Designing a minibinder for a DnaD domain protein

The target is a DnaD domain protein from an Erysipelotrichaceae bacterium, or possibly one domain of it: MSKWYEEAHIDQRIWVLDHLGTLNLSAEEALTALELVHFNDLKRHISLDSLSKASGLSLEKIDKAMAGLSRKGYLIIKINKQEVAYIIDGLFEDKTILTSDSDLIDLYQKEFKRTLSSTEMDKINDWLTRVDRAFIVHALREALMHNKVNFTYIDRILAQWQKDKTTIEQLNEGKRNTN

The starting binder has 73 residues: NEEEEEKEEEKISKKLIKKIEKLLKKLKEKSSDKEIIDNFEERFRNLKKKPPGGTLFLLYDLVSQLFRALAKQ

The binder's third helix supplies most of the starting interface. Its Phe57 lies among target Leu48, Ile62, Asp63, Met66 and Tyr86, while its Tyr60, Val63, Ser64 and Phe67 meet the target's strands and loop between Ile77 and Val84. Binder Asp61 and Arg68 hydrogen-bond to the target's Leu48 backbone and His45, respectively, and the first helix reaches target Arg71.

All structures here are predicted, and the binding outcomes are computed from them, not measured. Each candidate adds mutations to the current lead, initially the starting binder, and is compared with it.

1. What does Ser64Trp/Phe67Gln do to binding? Prediction: Predicted binding is much weaker. In the current lead, both positions rest on target Val84, and the phenylalanine also meets target Ile79, Gln82 and Glu83. The candidate cannot be placed reliably, so crowding by tryptophan and loss of the phenyl ring are only possible explanations.

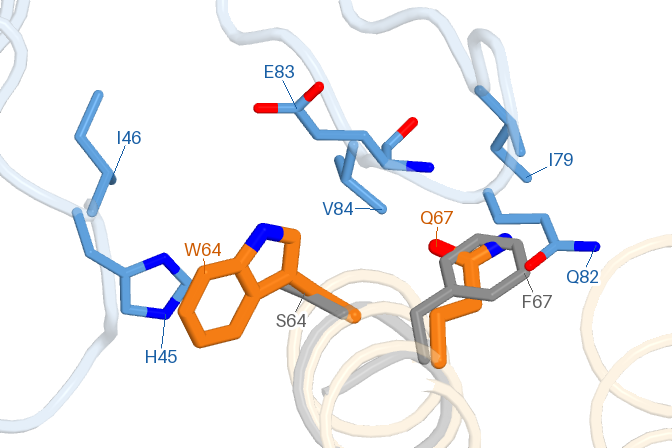
Ser64Trp/Phe67Gln overlaid on the current lead's pose, with old side chains gray, new ones orange, and target residues, including Ile79 and Val84, blue. Dashes in these pictures mark polar contacts in a single prediction; a bond that most other predictions lack is treated as absent in the text.

2. How does Leu58Met/Ala71Asn fare? Prediction: Predicted binding is improved, and this becomes the current lead. Near the start of the third helix, methionine keeps leucine's contact with target Leu48, adds target Leu59 and Glu60, and makes a backbone hydrogen bond to target Asp63. Farther along, binder Asn71 grazes target Gln82, and binder Phe67 gains target Lys81. Methionine's flexible reach plausibly helps, although neither mutation is tested alone.

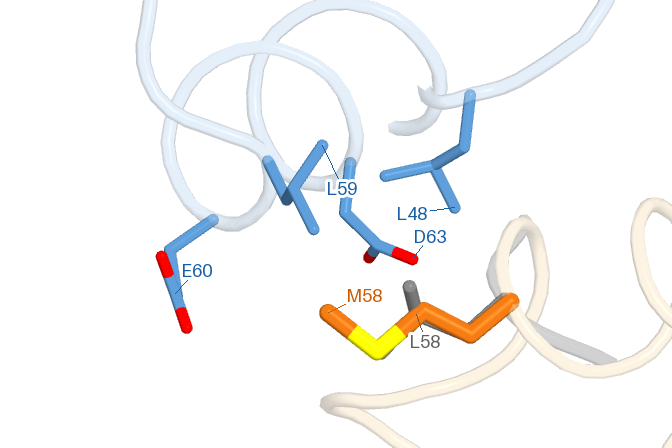
Leu58Met beside target Leu48, Leu59, Glu60 and Asp63.

3. What follows from Asp61Phe/Phe67Gln? Prediction: The pair is expected to hurt greatly. Binder Asp61 normally lies against target Ser47 and Leu48, making a hydrogen bond to the latter's backbone that a phenyl ring cannot form. That loss may matter, but no dependable model shows the new contacts.

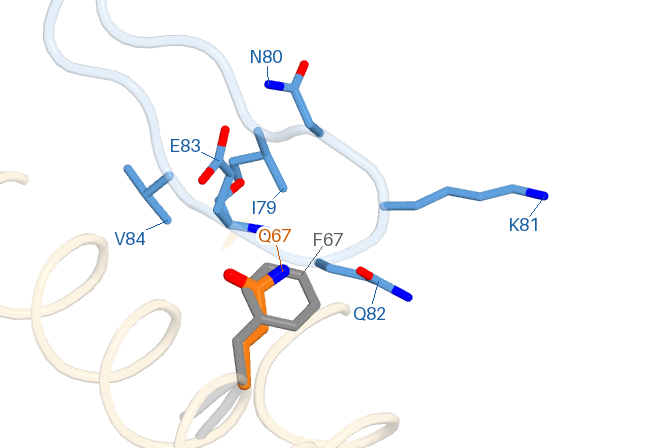
Phe67Gln superimposed on the current lead's pose, near target Ile79 through Val84.

4. Does Leu16Glu/Asn71Leu change binding? Prediction: Predicted binding is reduced. Binder positions 16, in the first helix, and 71 lose their faint contacts with target Ile79 and Gln82, respectively. Binder Arg68 also loses its bond to target His45, and binder Phe67 leaves target Lys81. These losses may outweigh a new salt bridge from binder Glu9 to target Arg71 and new packing of binder Leu23 against target Ile79.

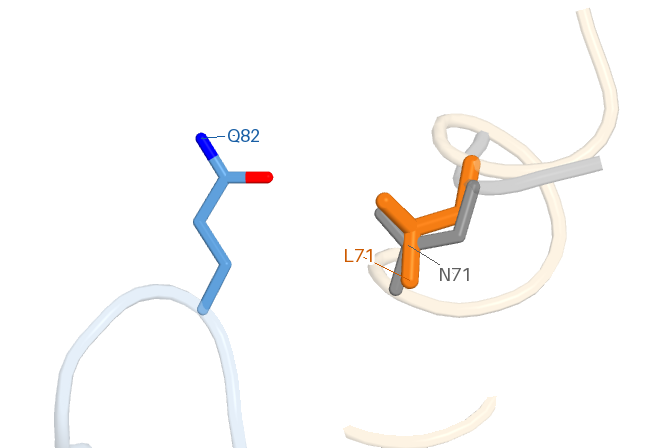
Asn71Leu beside target Gln82.

5. What is the effect of Phe57Tyr/Asn71His? Prediction: It is predicted to be about neutral, so the current lead stays. Tyrosine retains the backbone bond to target Asp63 and contact with target Met66, while trading target Leu48, Ile62 and Tyr86 for Ala67 and Ile77. Histidine makes no lasting contact. The site seems to accommodate either six-membered ring.

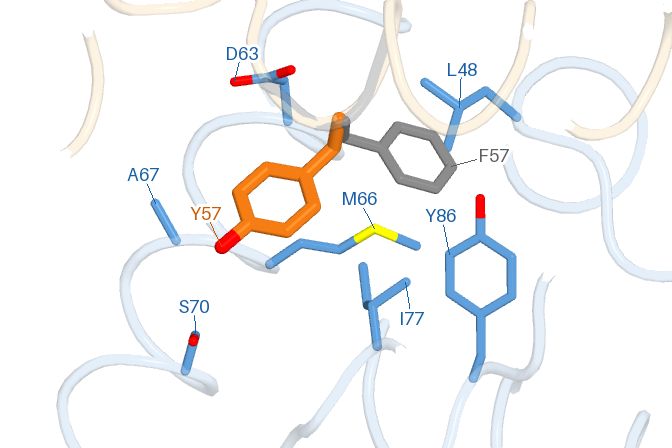
Phe57Tyr among target Leu48, Asp63, Met66, Ala67, Ile77 and Tyr86.

6. How does Asp61Val/Phe67Val compare? Prediction: Predicted binding is greatly reduced. Valine cannot reproduce aspartate's bond to the target Leu48 backbone and offers the target's strands less surface than phenylalanine. Either could contribute, but the candidate's placement is too uncertain to tell.

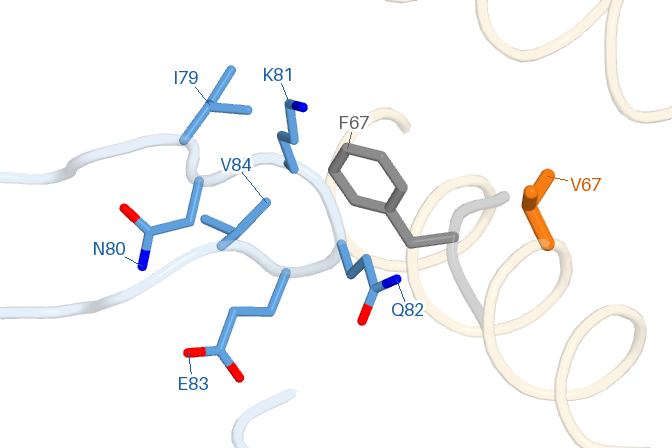
Phe67Val laid over the current lead's pose, with target Ile79 through Val84.

7. What happens with Val63Tyr/Arg68Tyr? Prediction: These mutations are predicted to be strongly deleterious. Binder position 63 shifts from target Val84 to Ile79, and position 68 gives up its hydrogen bond and packing with target His45. Binder Phe67 also loses target Ile79, Lys81 and Glu83, suggesting that the added rings disturb how the third helix sits.

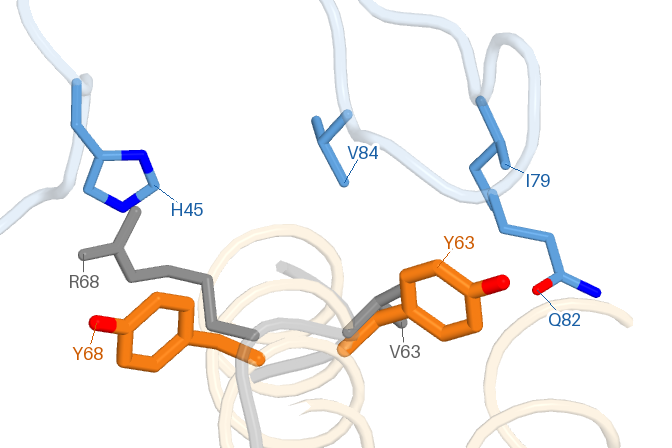
Val63Tyr/Arg68Tyr with target His45, Ile79, Gln82 and Val84.

8. Where does Phe57Trp/Tyr60Met leave binding? Prediction: Predicted binding is far weaker. In the current lead, binder Phe57 nestles beside target Met66, and binder Tyr60 covers target Ile77 and Ile79. Tryptophan may be too large, or methionine a poor substitute for a flat ring; no trustworthy arrangement emerges to settle it.

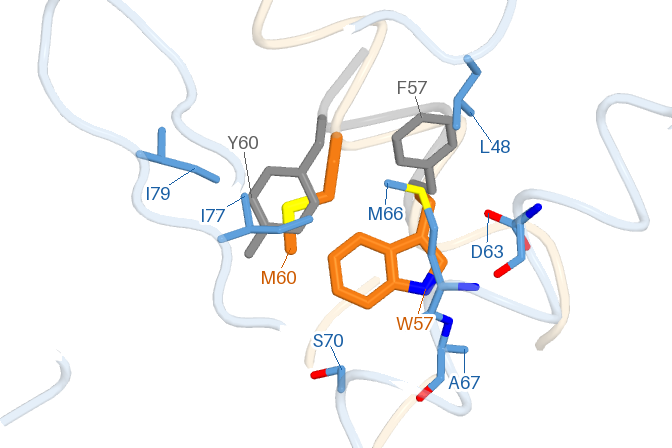
Phe57Trp/Tyr60Met near target Leu48, Asp63, Met66, Ile77 and Ile79.

9. What comes of Ser64Leu/Phe67Leu? Prediction: This combination is expected to hurt badly. Binder Ser64 sits against target Val84, so a larger residue might push the helix away. The binding geometry is unresolved, however, and this candidate cannot separate crowding from the loss of the ring at binder position 67.

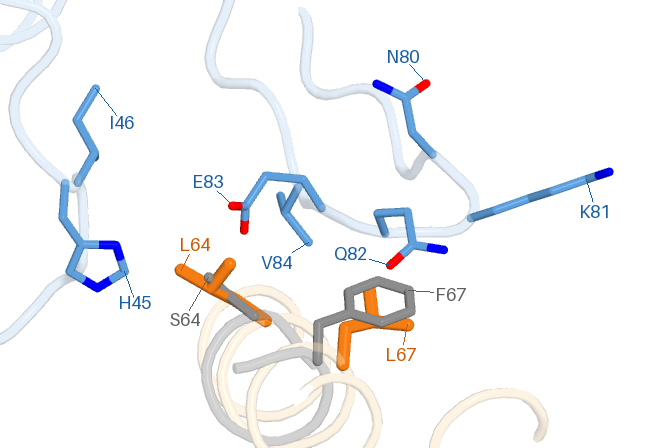
Ser64Leu/Phe67Leu with target His45, Ile46 and Asn80 through Val84.

10. How does binding respond to Tyr60Phe/Asp61Glu? Prediction: Predicted binding is sharply reduced. Phenylalanine still covers target Ile77 and Ile79, and glutamate still meets target Ser47 and Leu48, but the hydrogen bond to the Leu48 backbone disappears. A salt bridge gained between binder Glu9 and target Arg71 does not compensate. Glutamate's extra carbon may misplace the carboxylate, though removing tyrosine's hydroxyl could also matter.

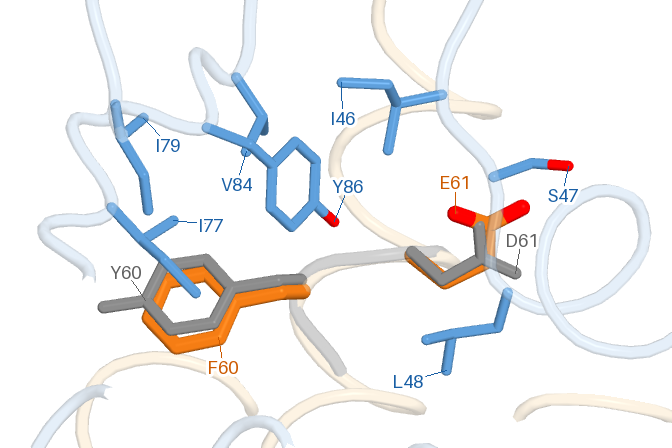
Tyr60Phe/Asp61Glu beside target Ser47, Leu48, Ile77 and Ile79.

11. What is expected of Phe57Asp/Asp61His? Prediction: The pair is predicted to be highly deleterious. It puts a charge where a ring met target Leu48, Ile62 and Met66, and removes the aspartate that bonded to the target backbone. Both seem unfavorable, although the new contacts cannot be modelled with confidence.

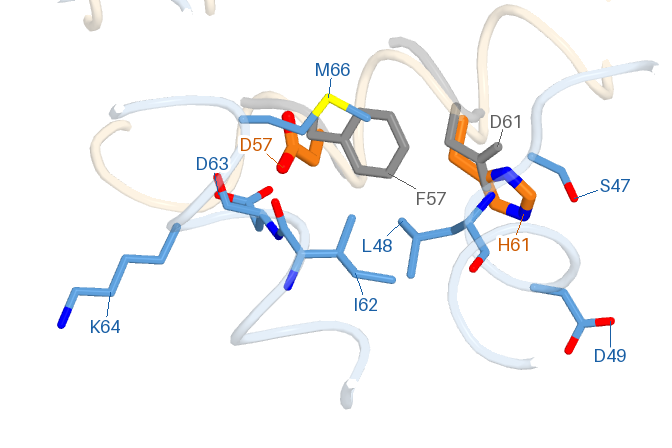
Phe57Asp/Asp61His overlaid on the current lead's pose, near target Ser47, Leu48, Ile62, Asp63 and Met66.

12. Does Thr55Arg/Asp61Leu make a difference? Prediction: Much weaker binding is predicted. Binder Thr55, in the loop before the third helix, only brushes target Asp63, whereas binder Asp61 bonds to the target Leu48 backbone. Leucine's inability to make that bond is a plausible cause, but there is no reliable complex to inspect, and arginine may contribute.

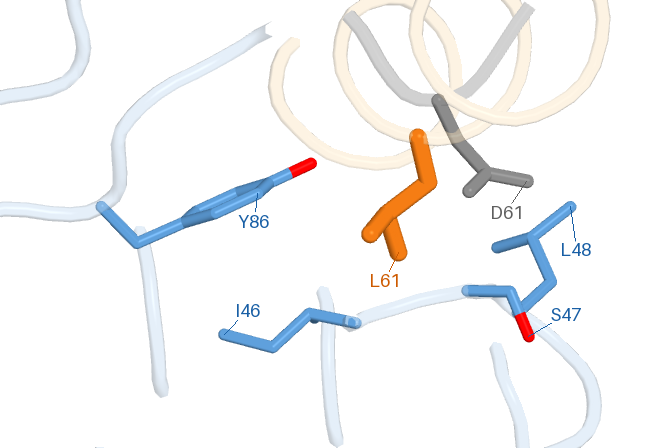
Asp61Leu with target Ile46, Ser47, Leu48 and Tyr86.

13. What does Glu5Tyr/Glu8Arg do in the first helix? Prediction: It is expected to help, and both mutations join the current lead. Where glutamate simply leaned on target Arg71, binder Tyr5 also hydrogen-bonds to that residue's backbone, and binder Glu9 gains a salt bridge to its side chain. Binder position 8 has no persistent contact before or after. A better hold on target Arg71 may explain the pair's gain.

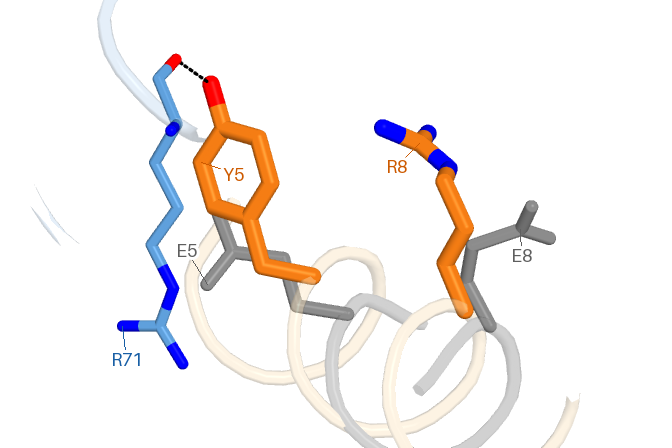
Glu5Tyr/Glu8Arg with target Arg71.

14. How does Lys50Arg/Leu70Ile perform? Prediction: Predicted binding is essentially unchanged, and neither mutation is kept. At binder loop position 50, arginine preserves lysine's positive charge and its salt bridge to target Glu60. Neither residue at binder position 70 consistently reaches the target.

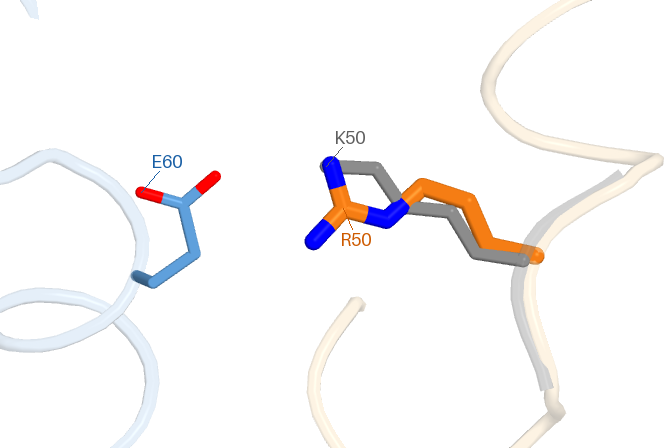
Lys50Arg beside target Glu60.

15. What results from Lys50Leu/Phe57Leu? Prediction: A large reduction in binding is predicted. The salt bridge to target Glu60 vanishes. In the current lead, binder Phe57 now contacts target Asp63, Met66, Ala67, Leu75 and Ile77; leucine keeps only Asp63 and Met66, without the backbone hydrogen bond. Binder Met58 also loses target Leu48, Leu59 and Glu60, suggesting that this whole region loosens.

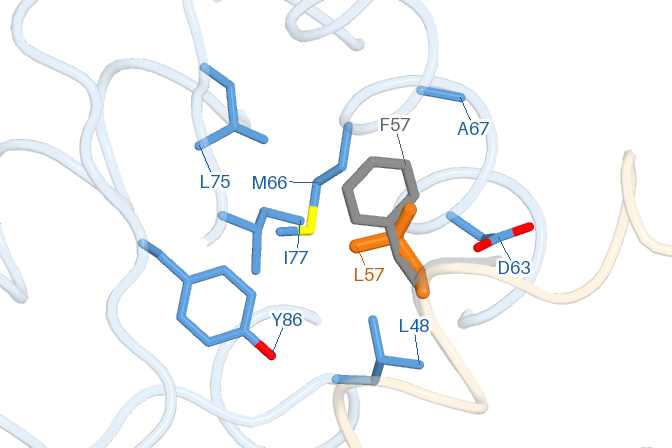
Phe57Leu among target Asp63, Met66, Ala67, Leu75 and Ile77.

16. What about Thr55Lys/Phe57Asn? Prediction: Predicted binding is weaker. Lysine drops threonine's light contact with target Asp63. Asparagine hydrogen-bonds to that aspartate's side chain and backbone and still touches target Met66, but misses target Ala67, Leu75 and Ile77. Binder Met58 again leaves target Leu48, Leu59 and Glu60. The polar bonds apparently fall short of replacing the lost packing.

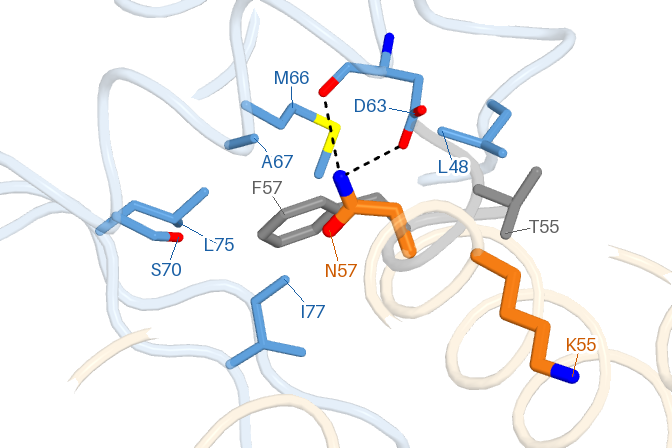
Thr55Lys/Phe57Asn near target Asp63, Met66, Ala67, Leu75 and Ile77.

17. How does Ser64Gly/Phe67Leu turn out? Prediction: Predicted binding is stronger, making this the current lead. Glycine only skims target Val84, and leucine keeps target Gln82 and Glu83 while giving up Ile79, Lys81 and Val84. Binder Asp61 loses target Ser47, but binder Val63 gains target Ile79, and binder Asn71 bonds to the target Gln82 backbone. Candidate 9 also carried Leu67, with leucine at position 64, so glycine's small size may let the helix settle differently. Those candidates also differ in the first helix, which limits the comparison.

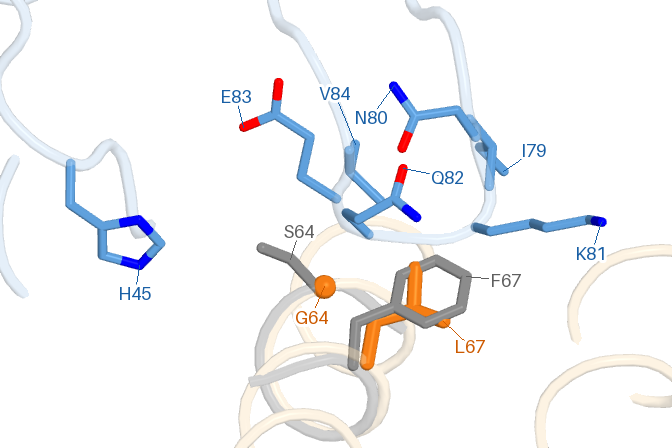
Ser64Gly/Phe67Leu with target His45 and Ile79 through Val84.

18. What effect does Glu2Lys/Met58Arg have? Prediction: It is expected to hurt, and the current lead stands. Lysine loses glutamate's glancing contact with target Arg71, perhaps through charge repulsion. Arginine keeps target Leu48 and Leu59 and the backbone bond to target Asp63, but no longer packs against Glu60 or Asp63. Binder Lys50 loses its salt bridge to target Glu60, and binder Thr55 its backbone bond to target Asp63, suggesting a disturbed loop.

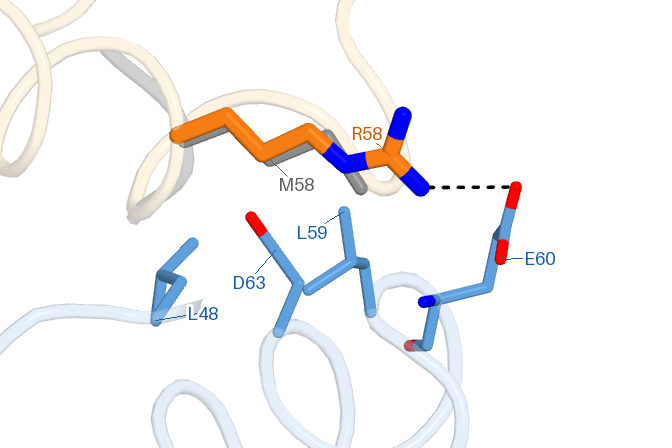
Met58Arg beside target Leu48, Leu59, Glu60 and Asp63.

The best design overall is candidate 17, which carries Glu5Tyr/Glu8Arg/Leu58Met/Ser64Gly/Phe67Leu/Ala71Asn. Its predicted binding is far stronger than the starting binder's, and its interface is modelled with confidence.

Final sequence: NEEEYEKREEKISKKLIKKIEKLLKKLKEKSSDKEIIDNFEERFRNLKKKPPGGTLFMLYDLVGQLLRALNKQ

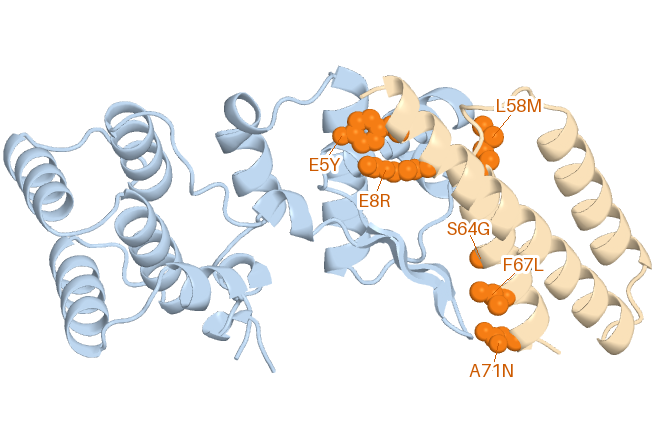
The whole final complex, with the target pale blue, the binder pale orange, and side chains that differ from the start as orange spheres.

The predictions favor a binder whose backbone at positions 55 through 58 hydrogen-bonds to target Asp63, consistent with the way a carboxylate suits the start of a helix. Binder position 57 does best with phenylalanine or tyrosine against target Met66, and position 58 with a flexible, nonpolar methionine across target Leu48, Leu59 and Glu60. Binder position 61 favors aspartate bonded to the target Leu48 backbone: every replacement, even glutamate, comes with much weaker predicted binding, though always alongside another mutation.

Along the target's strands, the models favor binder Tyr60 and Val63 on the hydrophobic surface, with glycine at 64 paired with leucine at 67. Polar contacts complete the interface, joining binder Tyr5 and Glu9 to target Arg71, a positive residue at binder position 50 to target Glu60, binder Arg68 to target His45, and binder Asn71 to the target Gln82 backbone.

With the caution that all mutations come in pairs, the predictions argue against binders that replace Asp61, lose the positive charge at 50, put arginine at 58, add bulk at 64, place tyrosines at 63 and 68, or fill position 57 with tryptophan, leucine or a small polar side chain.